Designing an antibody Fv against a bacterial Sel1 repeat family protein

The target is a Sel1 repeat family protein: MKLQEFKKLLSASQPPQDFPLPLQALWYEAKGDWHHAHHLAQSAGDKAGAWVHAYLHRKEGDLSNAAYWYSRAGQTPPQSPLATEWEDITQALLQQHT

The starting Fv, numbered sequentially along each chain: VH: EVQLVQSGAEVKKPGSSVKVSCKASGGIFTDYAFSWVRQAPGQGLEWMGGINLIAELTNYAQKFQGRVTITADESTSTAYMELSSLRSEDTAVYYCARRGDSSGNPGGAYFSWGQGTLVTVSS VL: NFMLTQPHSVSESPGKTVTISCTRSSGNIGKNFVYWYQQRPGSAPTTVIYRNDKRPSGVPDRFSGSIDSSSNSASLTISGLKTEDEADYYCQSSHTGSFYLVFGGGTKLTVL

Folding the sequences together gives this model.
Amino acid sequence: MKLQEFKKLLSASQPPQDFPLPLQALWYEAKGDWHHAHHLAQSAGDKAGAWVHAYLHRKEGDLSNAAYWYSRAGQTPPQSPLATEWEDITQALLQQHT
Amino acid sequence: EVQLVQSGAEVKKPGSSVKVSCKASGGIFTDYAFSWVRQAPGQGLEWMGGINLIAELTNYAQKFQGRVTITADESTSTAYMELSSLRSEDTAVYYCARRGDSSGNPGGAYFSWGQGTLVTVSS
Amino acid sequence: NFMLTQPHSVSESPGKTVTISCTRSSGNIGKNFVYWYQQRPGSAPTTVIYRNDKRPSGVPDRFSGSIDSSSNSASLTISGLKTEDEADYYCQSSHTGSFYLVFGGGTKLTVL
């Protein structure tokens, strides 16, 4: 699935339930539900979940906690806009999901 | 500091359209979501719709579906709301609101509000 | 869909405490954040509480927010009431997985 196809899923009332929790978290965050996105990312327990978790903390301005989760994800904290990072994480996780 | 500056008051005839602008400063424009909220004289706040700029995802309240169009122009950092087929009951103050705090933290998660745009619909 | 119900008006004397309720008609109020806005006559709304119980910078700590899951409601509490607190107050929430906003009907606070 490509990024633009994933963006079309944002018109639905919920994400595909067969998606990994980190992709579901990105869906909820794009819909403006940071709280539920954080819950799903934390529950994933893998590097993909840690990456989304780091993004969520960067978005809320908790940069020290974000740095911890970027390290757990094996990612360098980006200097790009948050919207760009959301797309980058989503594209990477969609490639892993196929 | 976040500032949302809206276009000036308008007087419109029934059946016409109005397009209200909301120019944002502070933060990276595409990192935010914008809502449009109206208030008729003596009435409460009524959500009309909003836009999330990550995916240009729009949502509209069902009451306005088919009459409202919400857009954004990144190059000018401006959000727009257009309401068509105006009626006298559309007379209201129209507010834009942006999610995020004044230091540019979109996850700070409270709304900054524009000053409001009075739209009067009369014959 | 759900509604947020507020009392139409409340009044209280300066120095006292007032609580404004916001009851959600369906679904669990605890699953989505509640926001509170103050609107003085002729002015745009301003945020006084976000994410249930947090205050933006510059909002006095005599403003507080809370959630009561048992009554499926949120509350705005203003202690040490001042005459400048006389305003309309709106609660707002959303659906899970949506930025579709729902506003309460508003409460007129009179300080007598």

Nothing here is measured; every structure and every effect on binding is a computed prediction.

Light-chain Phe99 rests against target Lys31, and their backbones share a hydrogen bond. What does Phe99→Asn do?

Result: Predicted affinity is lower, and the variant has no reliable pose. Asparagine can make the same backbone bond, so the likely cost is losing the ring that covers the lysine's hydrocarbon stem.

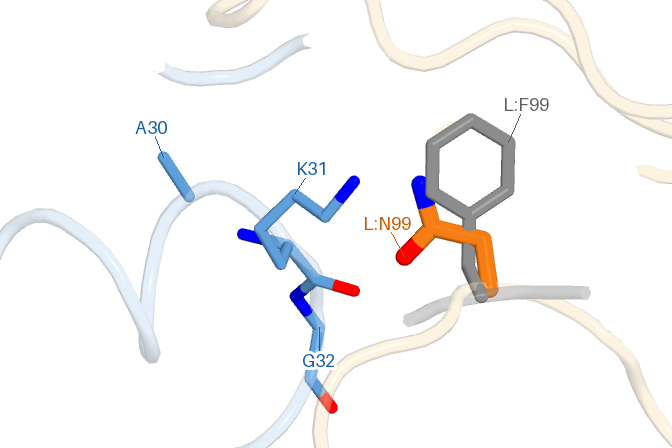
Light-chain Phe99→Asn beside target Lys31, with the old side chain gray, the new one orange and target residues blue. In every panel, a dashed line is a polar contact in that particular model; the discussion ignores those that don't recur across predictions.

Heavy-chain Gly107 makes a backbone-to-backbone hydrogen bond with target Lys59. How does the starting design respond to Gly107→Asn?

Result: Predicted affinity drops, and the binding position becomes uncertain. This spot in CDR-H3 may lack room for a side chain, or need a bend that glycine adopts easily.

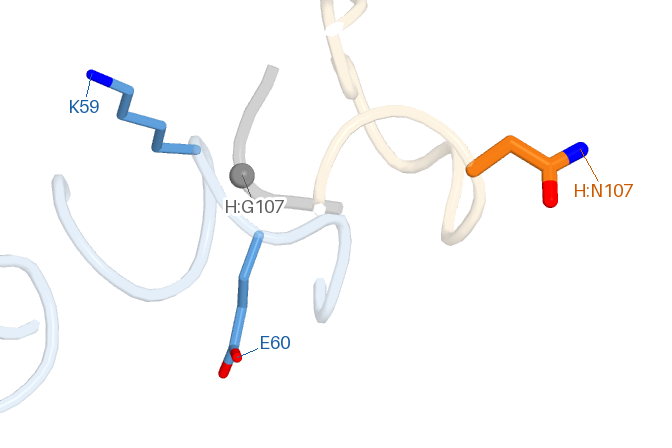
Heavy-chain Gly107→Asn, overlaid on the earlier pose near target Lys59 and Glu60.

Heavy-chain Ile54 sits against target Ala83 and Trp86, while light-chain His95 has no steady contact. What follows from Ile54→Tyr/His95→Asp?

Result: Predicted affinity is much higher, making this the best design so far. Tyr54 keeps the packing, hydrogen-bonds to target Glu29 and Lys59, and bonds through its backbone to target Lys7. Heavy-chain Glu56 also engages target Gln4 and Lys7, while light-chain Phe99 loses its backbone bond. Asp95 only grazes target Asp33. Tyrosine's ring and hydroxyl seem suited to this partly nonpolar, partly charged patch, though neither replacement is tested alone.

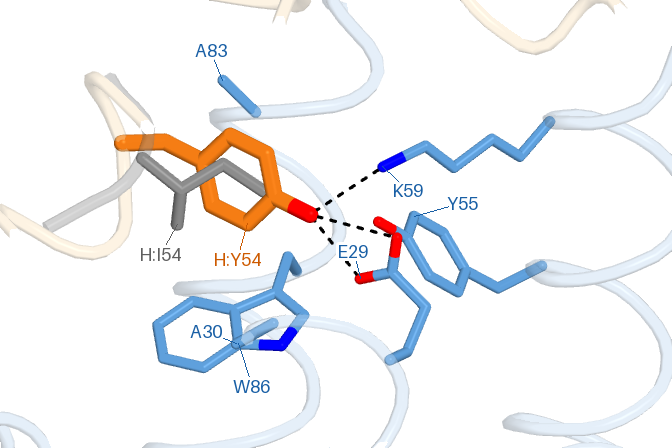
Heavy-chain Ile54→Tyr among target Glu29, Lys59, Ala83 and Trp86.

In that design, heavy-chain Thr30 just brushes target Ala83. What happens with Thr30→Arg?

Result: Predicted affinity is higher, and the replacement is carried forward. Arg30 forms a salt bridge with target Glu87, although it also approaches the positive target Lys7. Attraction to the glutamate probably outweighs that repulsion. In the light chain, Phe99 gains packing on target Lys31, while contacts from Lys31 to target His35 and from Phe33 to target Trp34 fade.

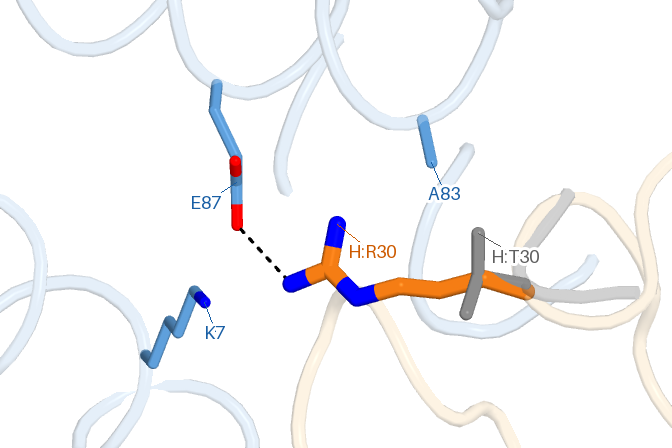
Heavy-chain Thr30→Arg with target Lys7, Ala83 and Glu87.

Heavy-chain Leu57 lies against target Leu10 and Lys31. How does Leu57→Gln compare?

Result: The variant has much lower predicted affinity. Gln57 still meets Leu10 but leaves Lys31, suggesting that a polar amide substitutes poorly for leucine's nonpolar bulk. Elsewhere, light-chain Phe33 regains target Trp34, and heavy-chain Asn105 loses target Gly61.

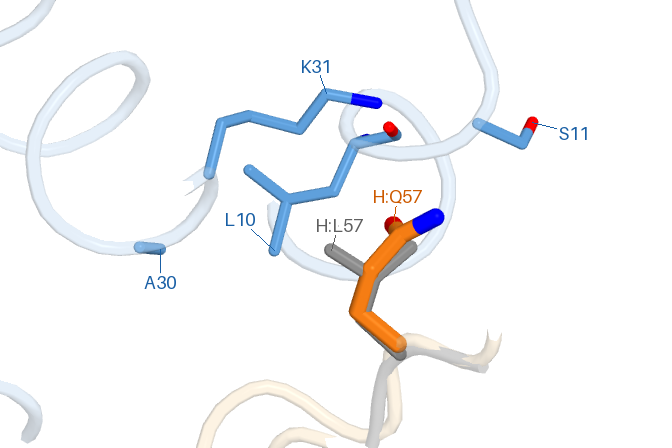
Heavy-chain Leu57→Gln near target Leu10 and Lys31.

Heavy-chain Asp31 touches target Leu82 and hydrogen-bonds to the backbone of Leu82 and Ala83. Heavy-chain Glu56 hydrogen-bonds to target Gln4 and forms a salt bridge with Lys7. What is the effect of Asp31→Glu/Glu56→Met?

Result: Predicted affinity falls sharply, with no dependable pose. Glutamate may be too long for the backbone bonds, and methionine cannot form a salt bridge; either could be responsible.

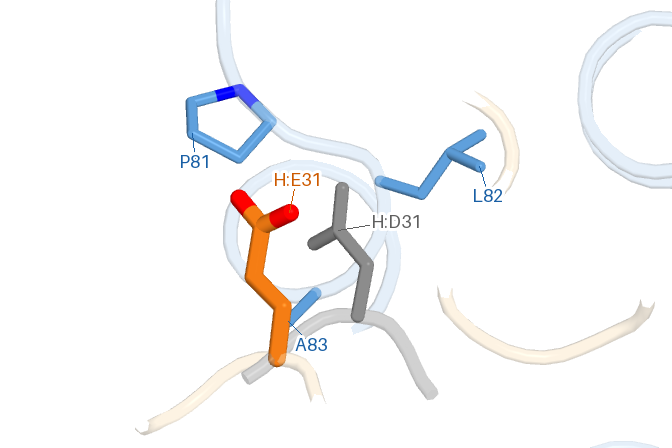
Heavy-chain Asp31→Glu beside target Pro81, Leu82 and Ala83.

Light-chain Thr96 contacts target Tyr28 and His36. What if Thr96→Ser accompanies heavy-chain Asp31→Phe, at the position facing target Leu82 and Ala83?

Result: Predicted affinity is far lower, and no trustworthy arrangement emerges. Phenylalanine cannot accept aspartate's hydrogen bonds, a plausible cause, but losing threonine's methyl group may also count.

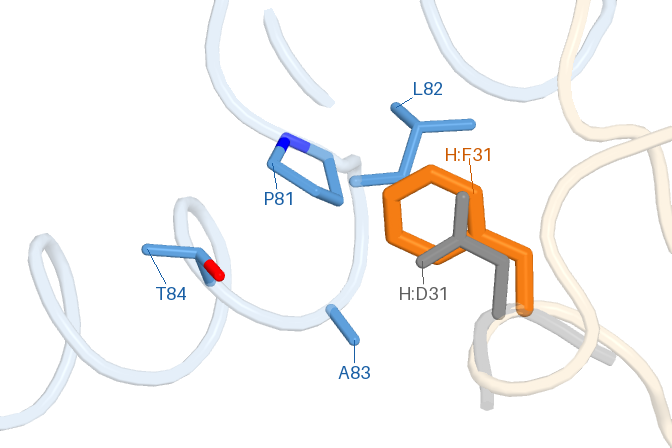
Heavy-chain Asp31→Phe, overlaid on the earlier pose along target Pro81 to Thr84.

Heavy-chain Arg30 pairs with target Glu87, and heavy-chain Asn105 rests on target Glu60 and Gly61. Where does Arg30→Lys/Asn105→His land?

Result: Predicted affinity is essentially unchanged, and neither replacement is kept. His105 holds the same contacts, while Lys30 settles against target Ala83, away from both Glu87 and Lys7. Losing an attraction and a repulsion together may roughly balance out.

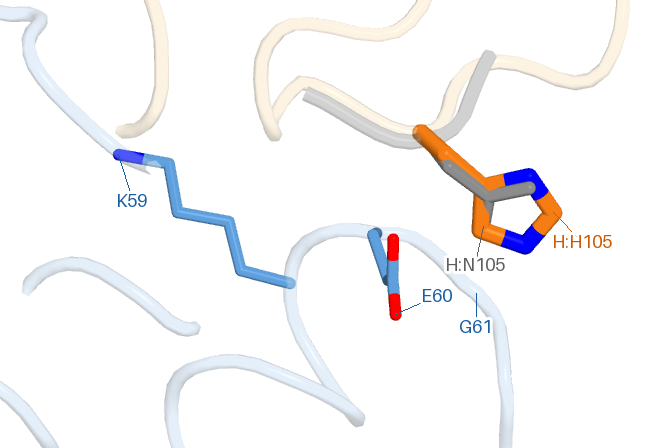
Heavy-chain Asn105→His near target Lys59, Glu60 and Gly61.

Heavy-chain Ala55 lightly touches target Lys7, Leu10 and Ala30. What comes of heavy-chain Arg30→Gln/Ala55→Trp, which also changes the partner of target Glu87?

Result: Predicted affinity is much lower, and the Fv cannot be placed reliably. Tryptophan may be too bulky here, while glutamine removes the charge at position 30.

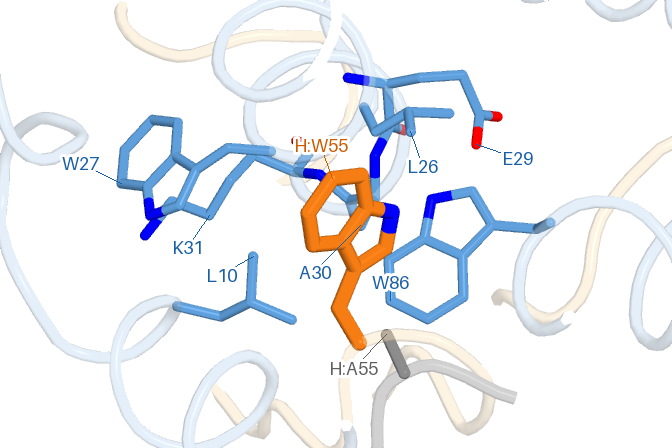
Heavy-chain Ala55→Trp, overlaid on the earlier pose among target Leu10, Glu29, Ala30 and Trp86.

Heavy-chain Arg99 skims target Gly32, while light-chain Arg51 lies against target Trp34 and forms a salt bridge with Glu60. How does Arg99→Tyr/Arg51→Asn fare?

Result: Predicted affinity is lower. The Fv sits differently, with Tyr99 against target Gln42 and Asn51 hydrogen-bonded to target Tyr68. Losing the salt bridge may loosen the original placement, though the two effects cannot be separated.

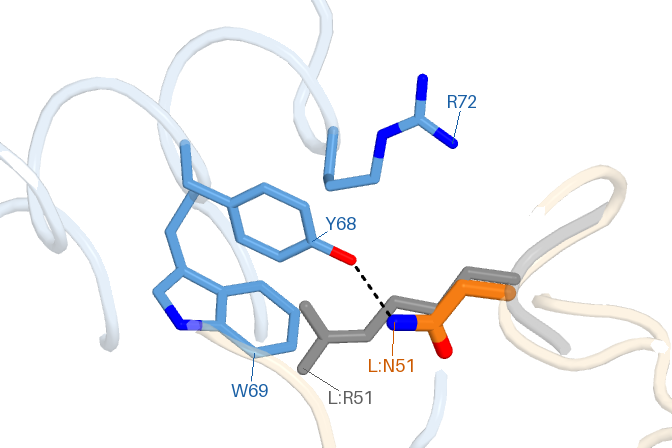
Light-chain Arg51→Asn near target Tyr68, Trp69 and Arg72, with the earlier Fv overlaid on the variant's pose.

Heavy-chain Ala55 borders target Lys7, Leu10 and Ala30, and heavy-chain Gly107 bonds to the backbone of target Lys59. What about Ala55→Tyr/Gly107→Lys?

Result: Predicted affinity declines steeply, leaving the pose unresolved. Both replacements put large side chains in place of tiny residues, so crowding at either site is plausible.

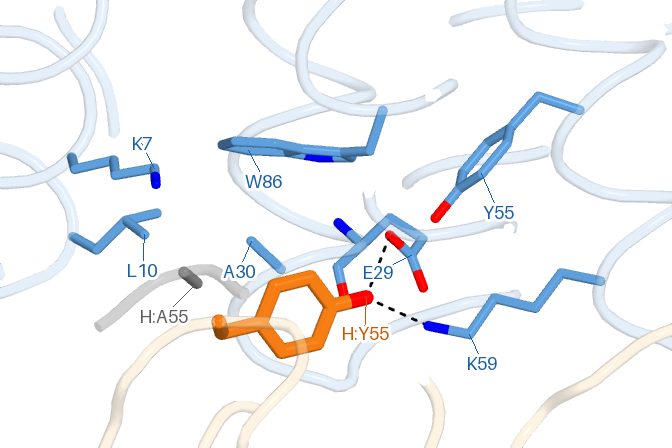
Heavy-chain Ala55→Tyr with target Lys7, Leu10, Ala30 and Lys59.

Heavy-chain Tyr54 links target Lys7, Glu29, Lys59, Ala83 and Trp86, and light-chain Phe33 leans on target His35. What does Tyr54→Lys/Phe33→Ser bring?

Result: Much lower predicted affinity, without a credible pose. Two aromatic surfaces disappear, and the new lysine may be repelled by target Lys7 and Lys59.

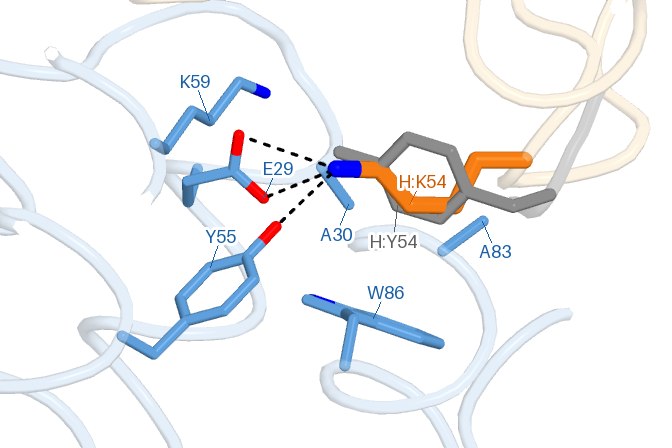
Heavy-chain Tyr54→Lys among target Glu29, Lys59, Ala83 and Trp86.

Heavy-chain Arg30 pairs with target Glu87, and heavy-chain Asn52 hydrogen-bonds to the backbone of target Ala30. How does Arg30→Asp/Asn52→Met turn out?

Result: The variant is far lower in predicted affinity, and its placement is uncertain. Aspartate may repel Glu87, and methionine lacks the amide for the backbone bond.

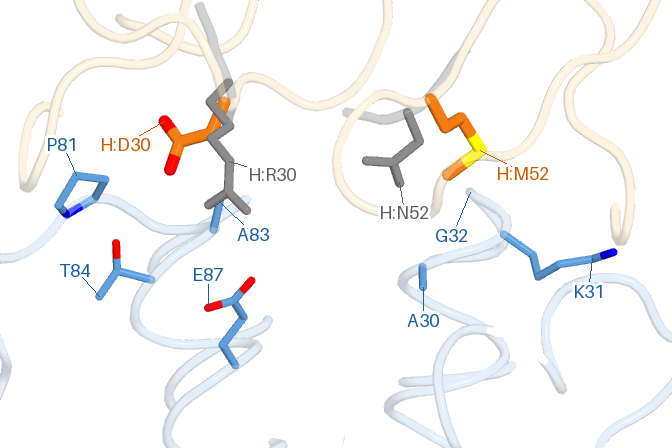
Heavy-chain Arg30→Asp/Asn52→Met with target Ala30, Ala83 and Glu87.

Heavy-chain Pro106 presses on target Lys59 and Leu82, while light-chain Lys31 scarcely reaches target His35. What happens with Pro106→Gly/Lys31→Gln?

Result: Predicted affinity is higher, and both replacements join the best design so far. Gly106 only grazes target Glu60, as Gln31 does target His35, so their own contacts do not explain the gain. However, heavy-chain Tyr32 now packs against target Lys59 and bonds to its backbone, and the backbone of heavy-chain Asp31 bonds to the same lysine. Heavy-chain Gly107 gives up its bond there, and Asn105 leaves target Gly61. A more flexible CDR-H3 may let CDR-H1 close in, though the light-chain replacement could also contribute.

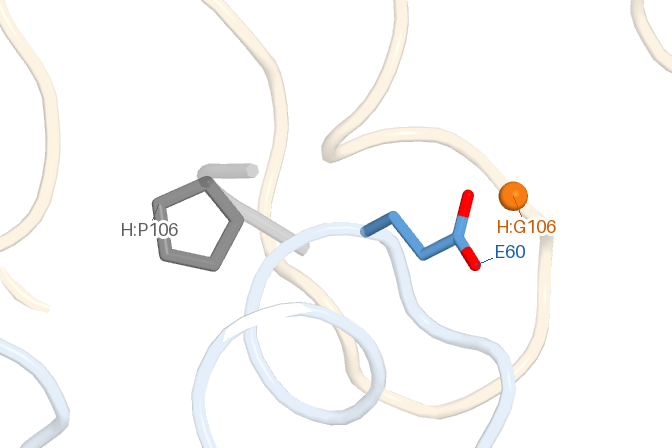
Heavy-chain Pro106→Gly near target Glu60, with the earlier Fv overlaid on the variant's pose.

Heavy-chain Ala55 still makes only glancing contact with target Lys7, Leu10 and Ala30. What does Ala55→Tyr do alone?

Result: Predicted affinity is much lower, with no reliable pose. This replacement is enough by itself to cause a large loss. Together with the earlier tryptophan and tyrosine variants, it suggests that light contact here does not mean spare room.

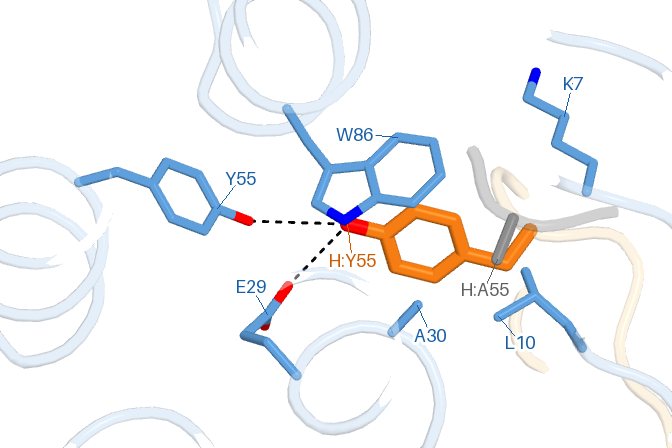
Heavy-chain Ala55→Tyr among target Lys7, Leu10, Ala30 and Trp86.

The best design overall has much higher predicted affinity than the start and carries heavy-chain Thr30→Arg/Ile54→Tyr/Pro106→Gly and light-chain Lys31→Gln/His95→Asp: VH: EVQLVQSGAEVKKPGSSVKVSCKASGGIFRDYAFSWVRQAPGQGLEWMGGINLYAELTNYAQKFQGRVTITADESTSTAYMELSSLRSEDTAVYYCARRGDSSGNGGGAYFSWGQGTLVTVSS VL: NFMLTQPHSVSESPGKTVTISCTRSSGNIGQNFVYWYQQRPGSAPTTVIYRNDKRPSGVPDRFSGSIDSSSNSASLTISGLKTEDEADYYCQSSDTGSFYLVFGGGTKLTVL

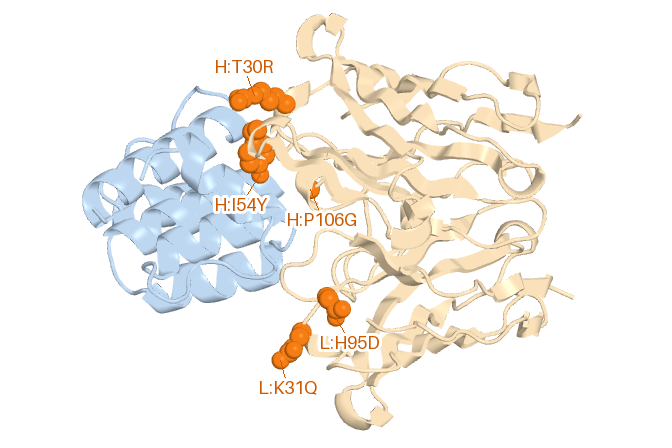
The final complex, with the target pale blue, the Fv pale orange and side chains that differ from the start as orange spheres.

For this target, the predictions favor an interface carried largely by CDR-H1 and CDR-H2. On the heavy chain, that means a hydrogen-bonding aromatic at 54, a small residue at 55 and a nonpolar one at 57. It also means a positive side chain at 30 near target Glu87 and a negative one at 56 near target Lys7. Heavy-chain Asp31, Tyr32 and Asn52 supply polar groups for the target's backbone, and glycines appear to suit 106 and 107. On the light chain, the favored design keeps Phe33 against target Trp34 and His35, Arg51 opposite target Glu60, and Thr96 against target His36.

Single replacements argue against tyrosine at heavy-chain 55, glutamine at heavy-chain 57, and asparagine at heavy-chain 107 or light-chain 99. Less certainly, since these changes come in pairs, the predictions also disfavor enlarging heavy-chain Asp31, stripping aromatic rings from the interface, and removing or reversing the charges that pair with the target.